The target is a tyrosine-type recombinase/integrase from an Atribacteria bacterium.

Target sequence: MHDLLKACDKTTWEGFRNYLILLVFLDTGIRLSELLSLTMREVNINKRSLLIHGKGGKDREVYMGKTVAKELNRWVKKRGVFPYEDKLFITNQGLGLKKRGLCQIIERLAKKAKIQGVRCSAHTLRHTFATNFIRNGGDVFSLQKLLGHSDIQTCMIYVHMGGKQLQEAQLQFSPVDRMYRW

Starting binder sequence: MDRRAALVLAVYGAIALVEQNGGSEPARRIARRILRRAYREWRRLVDEDDEDDREDERLFARARRLLQ

Predicted starting complex, target first:
């Protein structure tokens, strides 16, 4: 996952879009279909949150760390305003990005990074992230801190927390913020 | 982080717990308990028609077999 992020050329509009797609996915874990369905109205930079519309009108609020929120704010400015398209993530022609387009992006990034076995699926991307994070002497403890000192009862408390309490827990357990610590 | 995704990440935490403790039976017992409870809660949030969620369910199954 870190190598996929480095493969994004952040100096270009398209590269920065791709970088941000990966950051949002890493920090939130939402479904790829939900990520592609996000509109400009569902982003709250000040709360560092996304409003996610699930099946059957089951809305939920998902929180991001400050690194992703900062970069998302920059993307909102770089994206521009299109009166006829409100999707957060768009093509260079101003149309909402679709799954086929995202898959082509991920395949191209994986090829550029020389990473094998990366497919366009939430499962594969999540697996790649967890594996690389652990291998880099990394902090499995972003997962263990979500689990609250490896205590299953504490983990279940965090899983059942409501909106604001979950937002504060996300500040502690953002895997992206931990990757970019000084 | 989305609650469904956090429960999926518990799989990697359970595996890492066992590996960091040399595959010991106490660590495996704890990891199996984490996995069982995470799966129970995850199942309430899954979209069975979503391809990514179906792949994550297969991950839970593989992890259960690994930690037996």
């Amino acid at each position: 996952m870190h190598d996929l992020l480095k493969a994004c050329d952040k100096t270009t509009w398209e590269g920065f879009r791709n970088y941000l797609i990966l950051l949002v996915f890493l920090d939130t874990g939402i479904r790829l279909s939900e990520l592609l369905s996000l509109t400009m109205r569902e982003v709250n930079i000040n709360k560092r949150s996304l409003l996610i519309h699930g099946k059957g009108g089951k809305d939920r609020e998902v929180y991001m760390g400050k690194t992703v929120a900062k970069e998302l704010n920059r993307w909102v400015k770089k994206r521009g305003v299109f009166p006829y398209e409100d999707k957060l993530f768009i093509t260079n022609q101003g149309l909402g990005l679709k799954k086929r387009g995202l898959c082509q992006i991920i395949e191209r990034l994986a090829k550029k990074a020389k990473i094998q076995g990366v497919r366009c699926s939430a499962h594969t991307l999540r697996h790649t992230f967890a594996t690389n994070f652990i291998r880099n002497g990394g902090d499995v403890f972003s997962l263990q801190k979500l689990l609250g000192h490896s205590d299953i009862q504490t983990c279940m408390i965090y899983v059942h927390m409501g909106g604001k309490q979950l937002q504060e827990a996300q500040l502690q357990f953002s895997p992206v913020d931990r990757m970019y610590r000084w | 982080m989305d609650r469904r995704a956090a429960l999926v990440l518990a799989v990697y935490g359970a595996i890492a717990l066992v590996e960091q403790n040399g595959g010991s039976e106490p660590a495996r017992r704890i990891a199996r308990r984490i996995l069982r409870r995470a799966y129970r809660e995850w199942r309430r949030l899954v979209d069975e028609d979503d391809e990514d969620d179906r792949e994550d369910e297969r991950l839970f199954a593989r992890a259960r077999r690994l930690l037996q």

Every structure and effect described here is a computational prediction, untested by experiment.

## L9T + R33Y

What happens with L9T + R33Y, when binder L9 rests against target L143 and binder R33 has no steady partner? The predicted effect is negative, so the starting design remains the incumbent, the best so far. The mutant cannot be placed reliably, perhaps because threonine is too short and polar for a leucine neighbor.

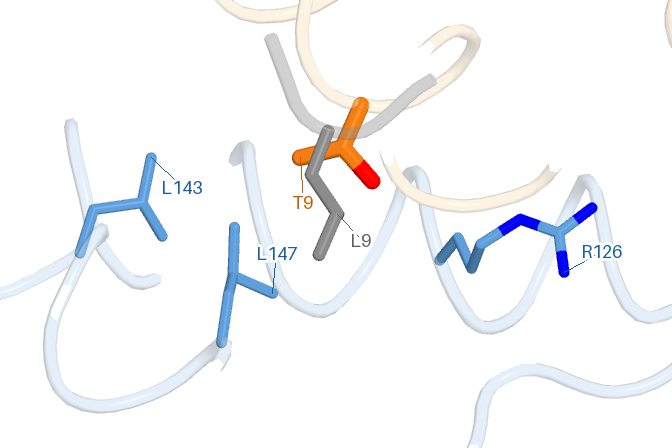
L9T near target R126, L143 and L147, with the old side chain gray, the new one orange and target residues blue. Each close-up shows one of several predicted models, with close polar atoms joined by dashes; only those that persist from model to model count as bonds in the text.

## G13I + I30V

Binder G13 grazes target L143, and binder I30 has no regular contact, so what does G13I + I30V do? The predicted effect is about neutral, and neither replacement is kept. In a shifted pose, I13 meets target I134 and L143, and V30 meets I157, Y158 and M161. Losses, including binder Y12's hydrogen bond to target H127, may offset this packing.

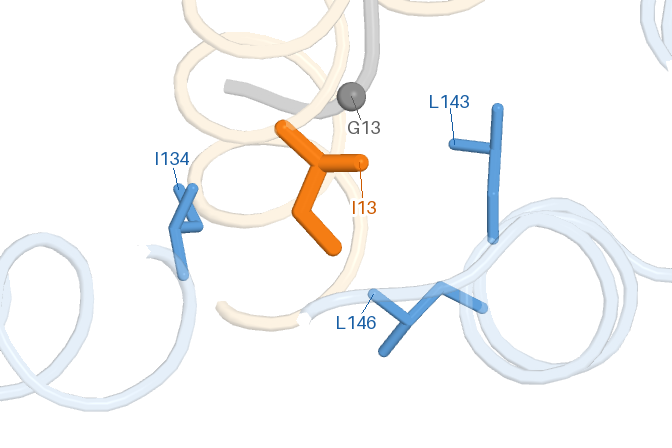
G13I beside target I134, L143 and L146.

## A16H + R37E + D47G + D49E

Binder A16 touches target I134 and V140, R37 touches I152, and D47 and D49 form salt bridges with K55. How does A16H + R37E + D47G + D49E fare? It is predicted to destabilize the complex and is dropped. No dependable pose emerges, though histidine and glutamate may be poor partners for those hydrophobic residues.

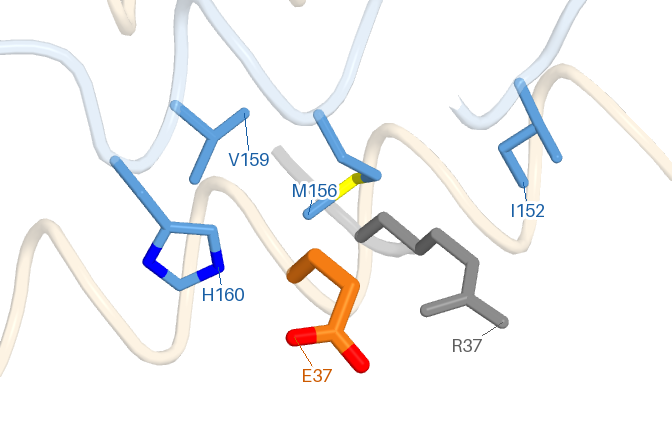
R37E near target I152, M156, V159 and H160.

## Y12H + G13I

What about Y12H + G13I, where binder Y12 touches target A130 and hydrogen-bonds to H127, while G13 skims L143? The predicted effect is strongly positive, making this mutant the incumbent. The binder shifts, setting H12 against target H123, R126 and H127, and I13 against A130, F133 and I134. The smaller ring may let isoleucine settle into this hydrophobic patch, though neither replacement is tested alone.

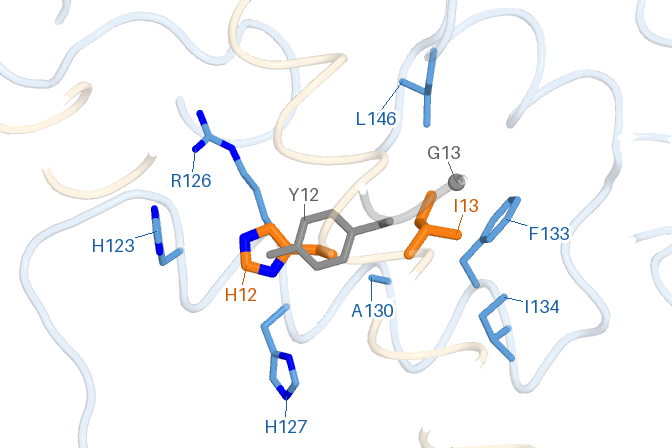
Y12H and G13I among target H123, R126, H127, A130, F133 and I134.

## A16I + R37S

Binder A16 now sits on target A130, and R37 hydrogen-bonds to the backbone of target L147. What follows from A16I + R37S? The predicted effect is negative, and the incumbent stays. I16 adds target T131 and I134, but S37 has no steady partner and binder I13 loses target A130. The larger residue at 16 may crowd its neighbor.

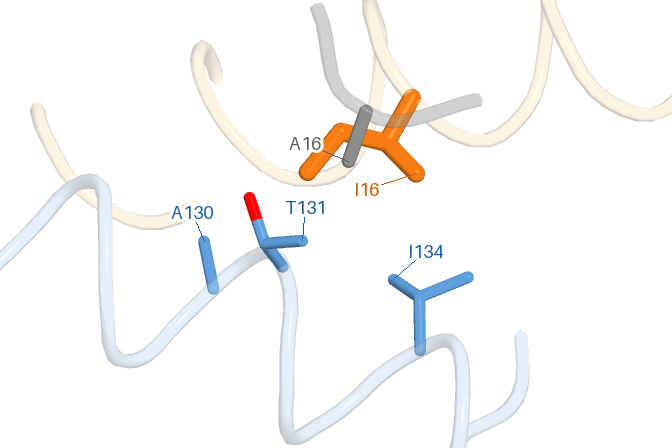
A16I beside target A130, T131 and I134.

## R3L + I30V + D50Q + D52E

How does the complex respond to R3L + I30V + D50Q + D52E? Binder R3 hydrogen-bonds to the target backbone at L146 and L147, as D52 does at L32. Binder I30 touches target T154, I157, Y158 and M161, and D50 pairs with R31.

The mutant is predicted to destabilize the complex and is discarded. The pose moves, L3 and V30 lack steady contacts, and Q50 loses the salt bridge. Together these losses probably outweigh E52's new salt bridge with target R126.

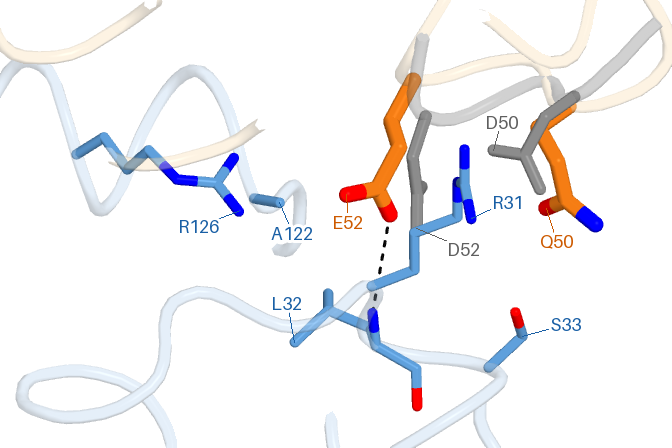
D52E and D50Q near target R31, L32, A122 and R126.

## I34V + D47E

Binder I34 lies against target L143 and L147, while D47 brushes R31 and K55. What does I34V + D47E bring? A large negative effect is predicted, with no credible pose, and the incumbent holds. Both replacements are conservative, but valine may fall short of the target's leucines.

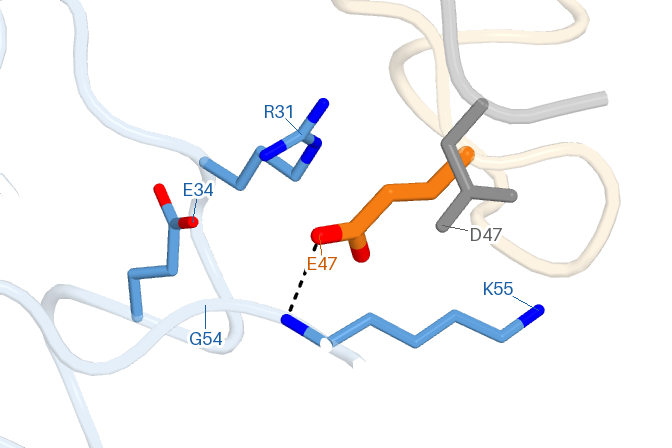
D47E near target R31, E34, G54 and K55.

## A5G + I30V + W42F + E57A

What comes of A5G + I30V + W42F + E57A? Binder A5 touches target G29, I30 covers the patch around I157, and W42 and E57 have no steady partners. The mutant is predicted to stabilize the complex, and all four replacements carry forward.

G5 makes only glancing contact, and V30 keeps just target I157 and Y158. Binder M1 gains target T28 and G29, while binder R4 leaves the like-charged target R60 but loses a hydrogen bond. These mixed changes do not clearly explain the gain.

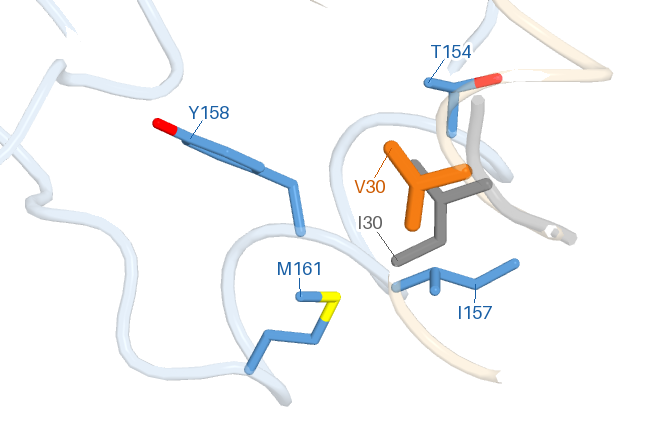
I30V facing target T154, I157, Y158 and M161.

## V30L + R37A

With binder V30 on target I157 and Y158, and binder R37 on target L147, how does V30L + R37A perform? The predicted effect is positive, giving a new incumbent. L30 recovers target T154 and M161, A37 touches D151, and binder H12 gains a hydrogen bond to target H127. Leucine's reach plausibly fills the patch better, although R37A may contribute.

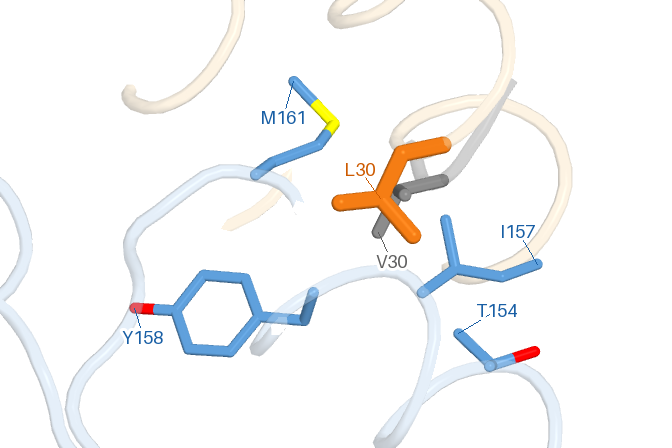
V30L facing target T154, I157, Y158 and M161.

## M1D + H12A

Binder M1 touches target T28, G29 and P175, and H12 hydrogen-bonds to H123 and H127. What does M1D + H12A do? It is predicted to destabilize the complex severely and is set aside. The pose is unresolved, but alanine cannot make histidine's side-chain bonds, and aspartate is a poor substitute for methionine's nonpolar packing.

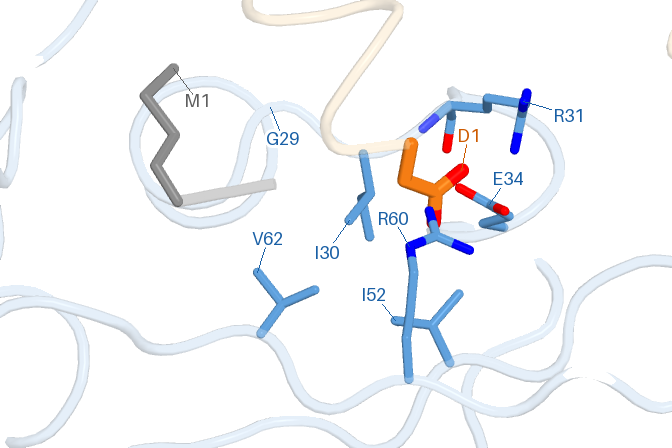
M1D laid onto the earlier design's pose, near target G29, R31, R60 and V62.

## I13F + R40Y

What happens with I13F + R40Y, given that binder I13 contacts target A130 and F133 while R40 has no regular partner? The predicted effect is negative, so the incumbent stands. F13 also reaches target F129, L143 and L146, and Y40 stays unengaged. The ring may disturb the wider fit, since binder R3 and D52 each lose a hydrogen bond.

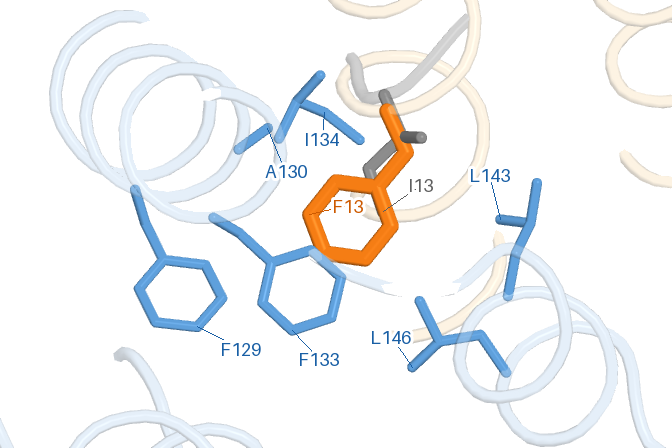
I13F among target F129, A130, F133, L143 and L146.

## E19A + L30A

Binder E19 hydrogen-bonds to target H127, and L30 spans T154, I157, Y158 and M161. How does E19A + L30A turn out? The predicted effect is strongly negative, and neither replacement survives. The model finds no trustworthy arrangement, possibly because a polar anchor and a hydrophobic one disappear together.

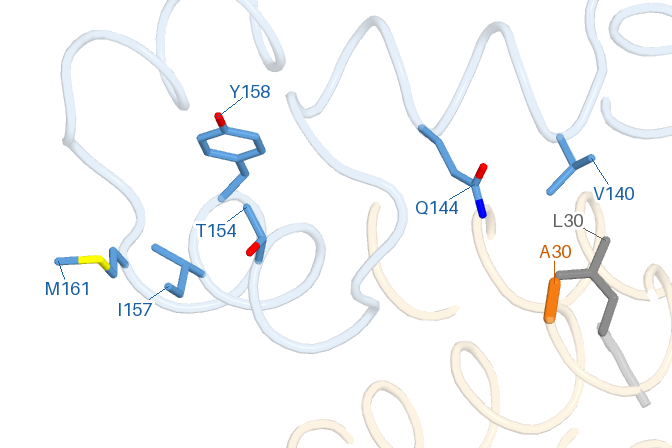
L30A near target T154, I157, Y158 and M161.

## E19T + D49L

And E19T + D49L, which changes that same partner of target H127 along with binder D49, a marginal neighbor of target K55? This mutant is predicted to destabilize the complex greatly and is rejected. Its placement is uncertain. Threonine may be too short to reach H127, which would fit the alanine result, though both mutants carry a second replacement.

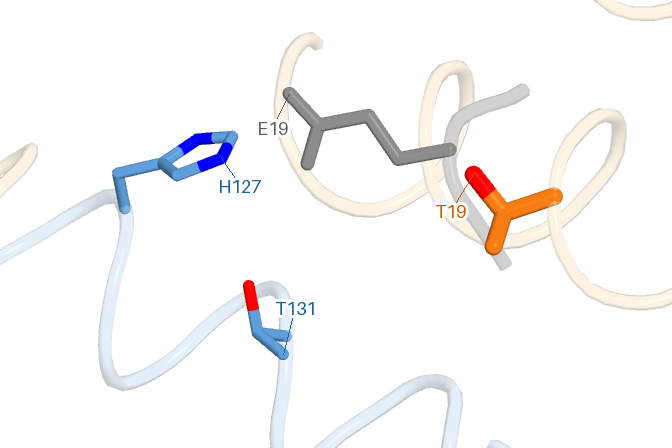
E19T laid onto the earlier design's pose, beside target H127 and T131.

## R3Q + L7A

Binder R3 hydrogen-bonds to the target backbone at K145, L146 and L147, while L7 skims L146. What is the effect of R3Q + L7A? It is predicted to be sharply negative, leaving the incumbent in place. Neither new residue holds a contact, and binder H12 loses its bond to target H127. Arginine's length and charge probably suit the carbonyls at this helix end, a role that neither glutamine nor leucine fills.

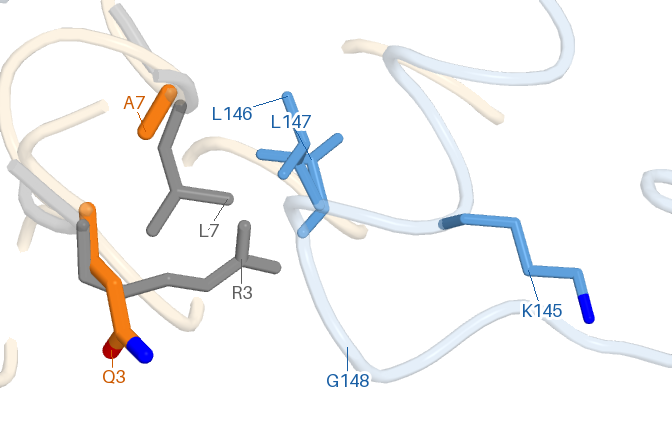
R3Q and L7A near target K145, L146, L147 and G148.

## I13R + D52E

What about I13R + D52E, where binder I13 rests on target A130 and F133, and D52 touches R31 and hydrogen-bonds to S33? Strong destabilization is predicted, and the mutant is dropped. No reliable pose is found, and a charge in the hydrophobic patch is a plausible cause.

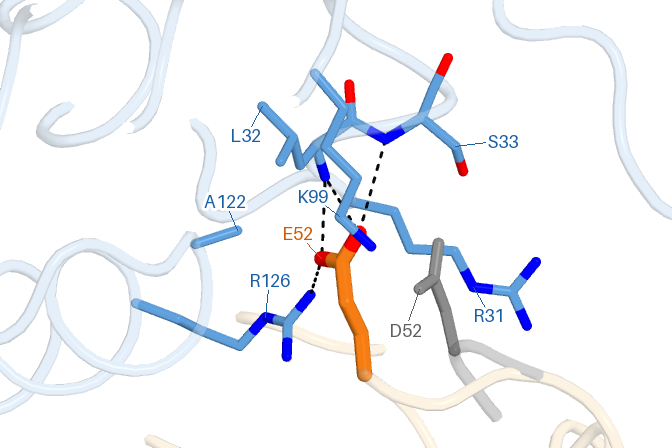
D52E near target R31, L32, S33 and R126.

## I13L + L17F + A38I + L59E

Binder I13 contacts target A130 and F133, L17 contacts I134, A38 grazes L147, and L59 touches H123. Where does I13L + L17F + A38I + L59E lead? The predicted effect is heavily negative, and the incumbent remains.

L13 adds target I134 and L143, F17 moves to Y180 and W182, I38 brushes Y158, and E59 stays by H123. The extra bulk may drive the accompanying shift in pose, which costs binder R3 its bonds to target K145 and L146.

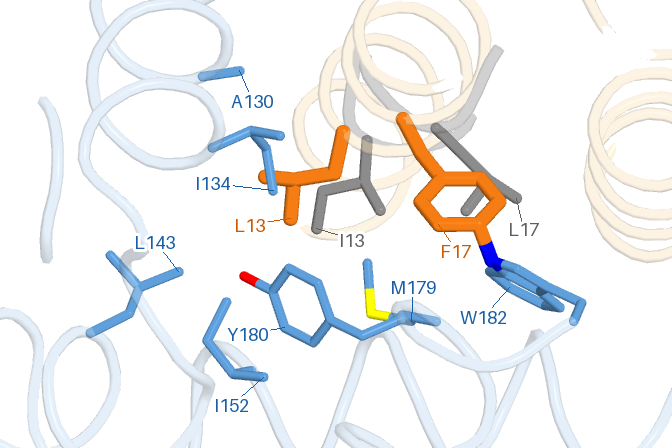
I13L and L17F, with the old binder laid onto the new pose, near target A130, I134, L143, Y180 and W182.

## R4K + P26S

Binder R4 sits close to the like-charged target R31 and R126, and P26 just reaches M161. What does R4K + P26S do? It is predicted to stabilize the complex and becomes the incumbent. K4 remains near target R31 but clears R126, and binder D56 gains a salt bridge with R31. S26 still only grazes M161. Reduced repulsion is a plausible explanation, though the replacements are not separated.

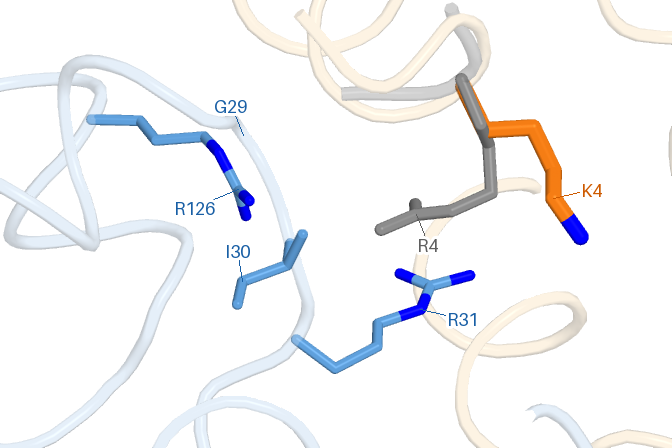
R4K near target G29, I30, R31 and R126.

## What the predictions favor

That mutant is the overall best, with a confidently modelled interface and far better predicted binding than the start. It carries R4K + A5G + Y12H + G13I + P26S + I30L + R37A + W42F + E57A.

Final binder sequence: MDRKGALVLAVHIAIALVEQNGGSESARRLARRILRAAYREFRRLVDEDDEDDREDARLFARARRLLQ

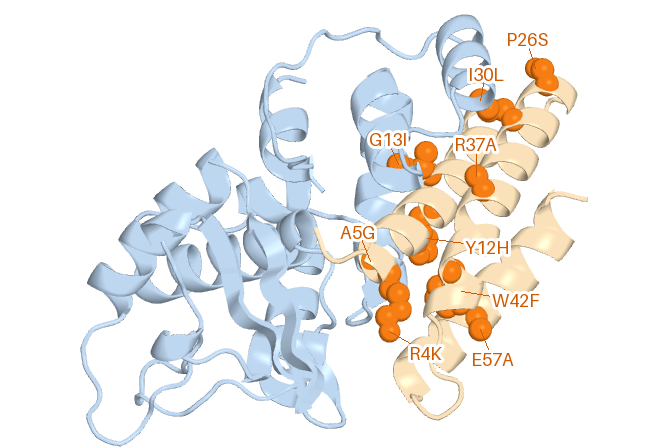
The final complex, with the target pale blue, the binder pale orange and side chains that differ from the start as orange spheres.

The predictions favor medium-sized aliphatic side chains on the target's hydrophobic patches. Binder I13 fits target A130, F133 and I134, while L30 covers T154, I157, Y158 and M161. Binder L9 meets target F129 and L146, I34 meets L143 and L147, and M1 lies by T28 and P175.

Polar anchors surround this core. The favored ones are arginine at binder position 3 for the target backbone at L146 and L147, and histidine at 12 and glutamate at 19 for target H127. Binder D2 pairs with target R60, and D53 and D56 pair with R31.

Because replacements always come in groups, the cautions are inferences. The predictions argue against shortening these anchors, placing charge or an aromatic ring at binder position 13, enlarging binder A16, or crowding positive charge near target R31 and R126. Extra local contacts appear to be a poor trade when anchors elsewhere come loose.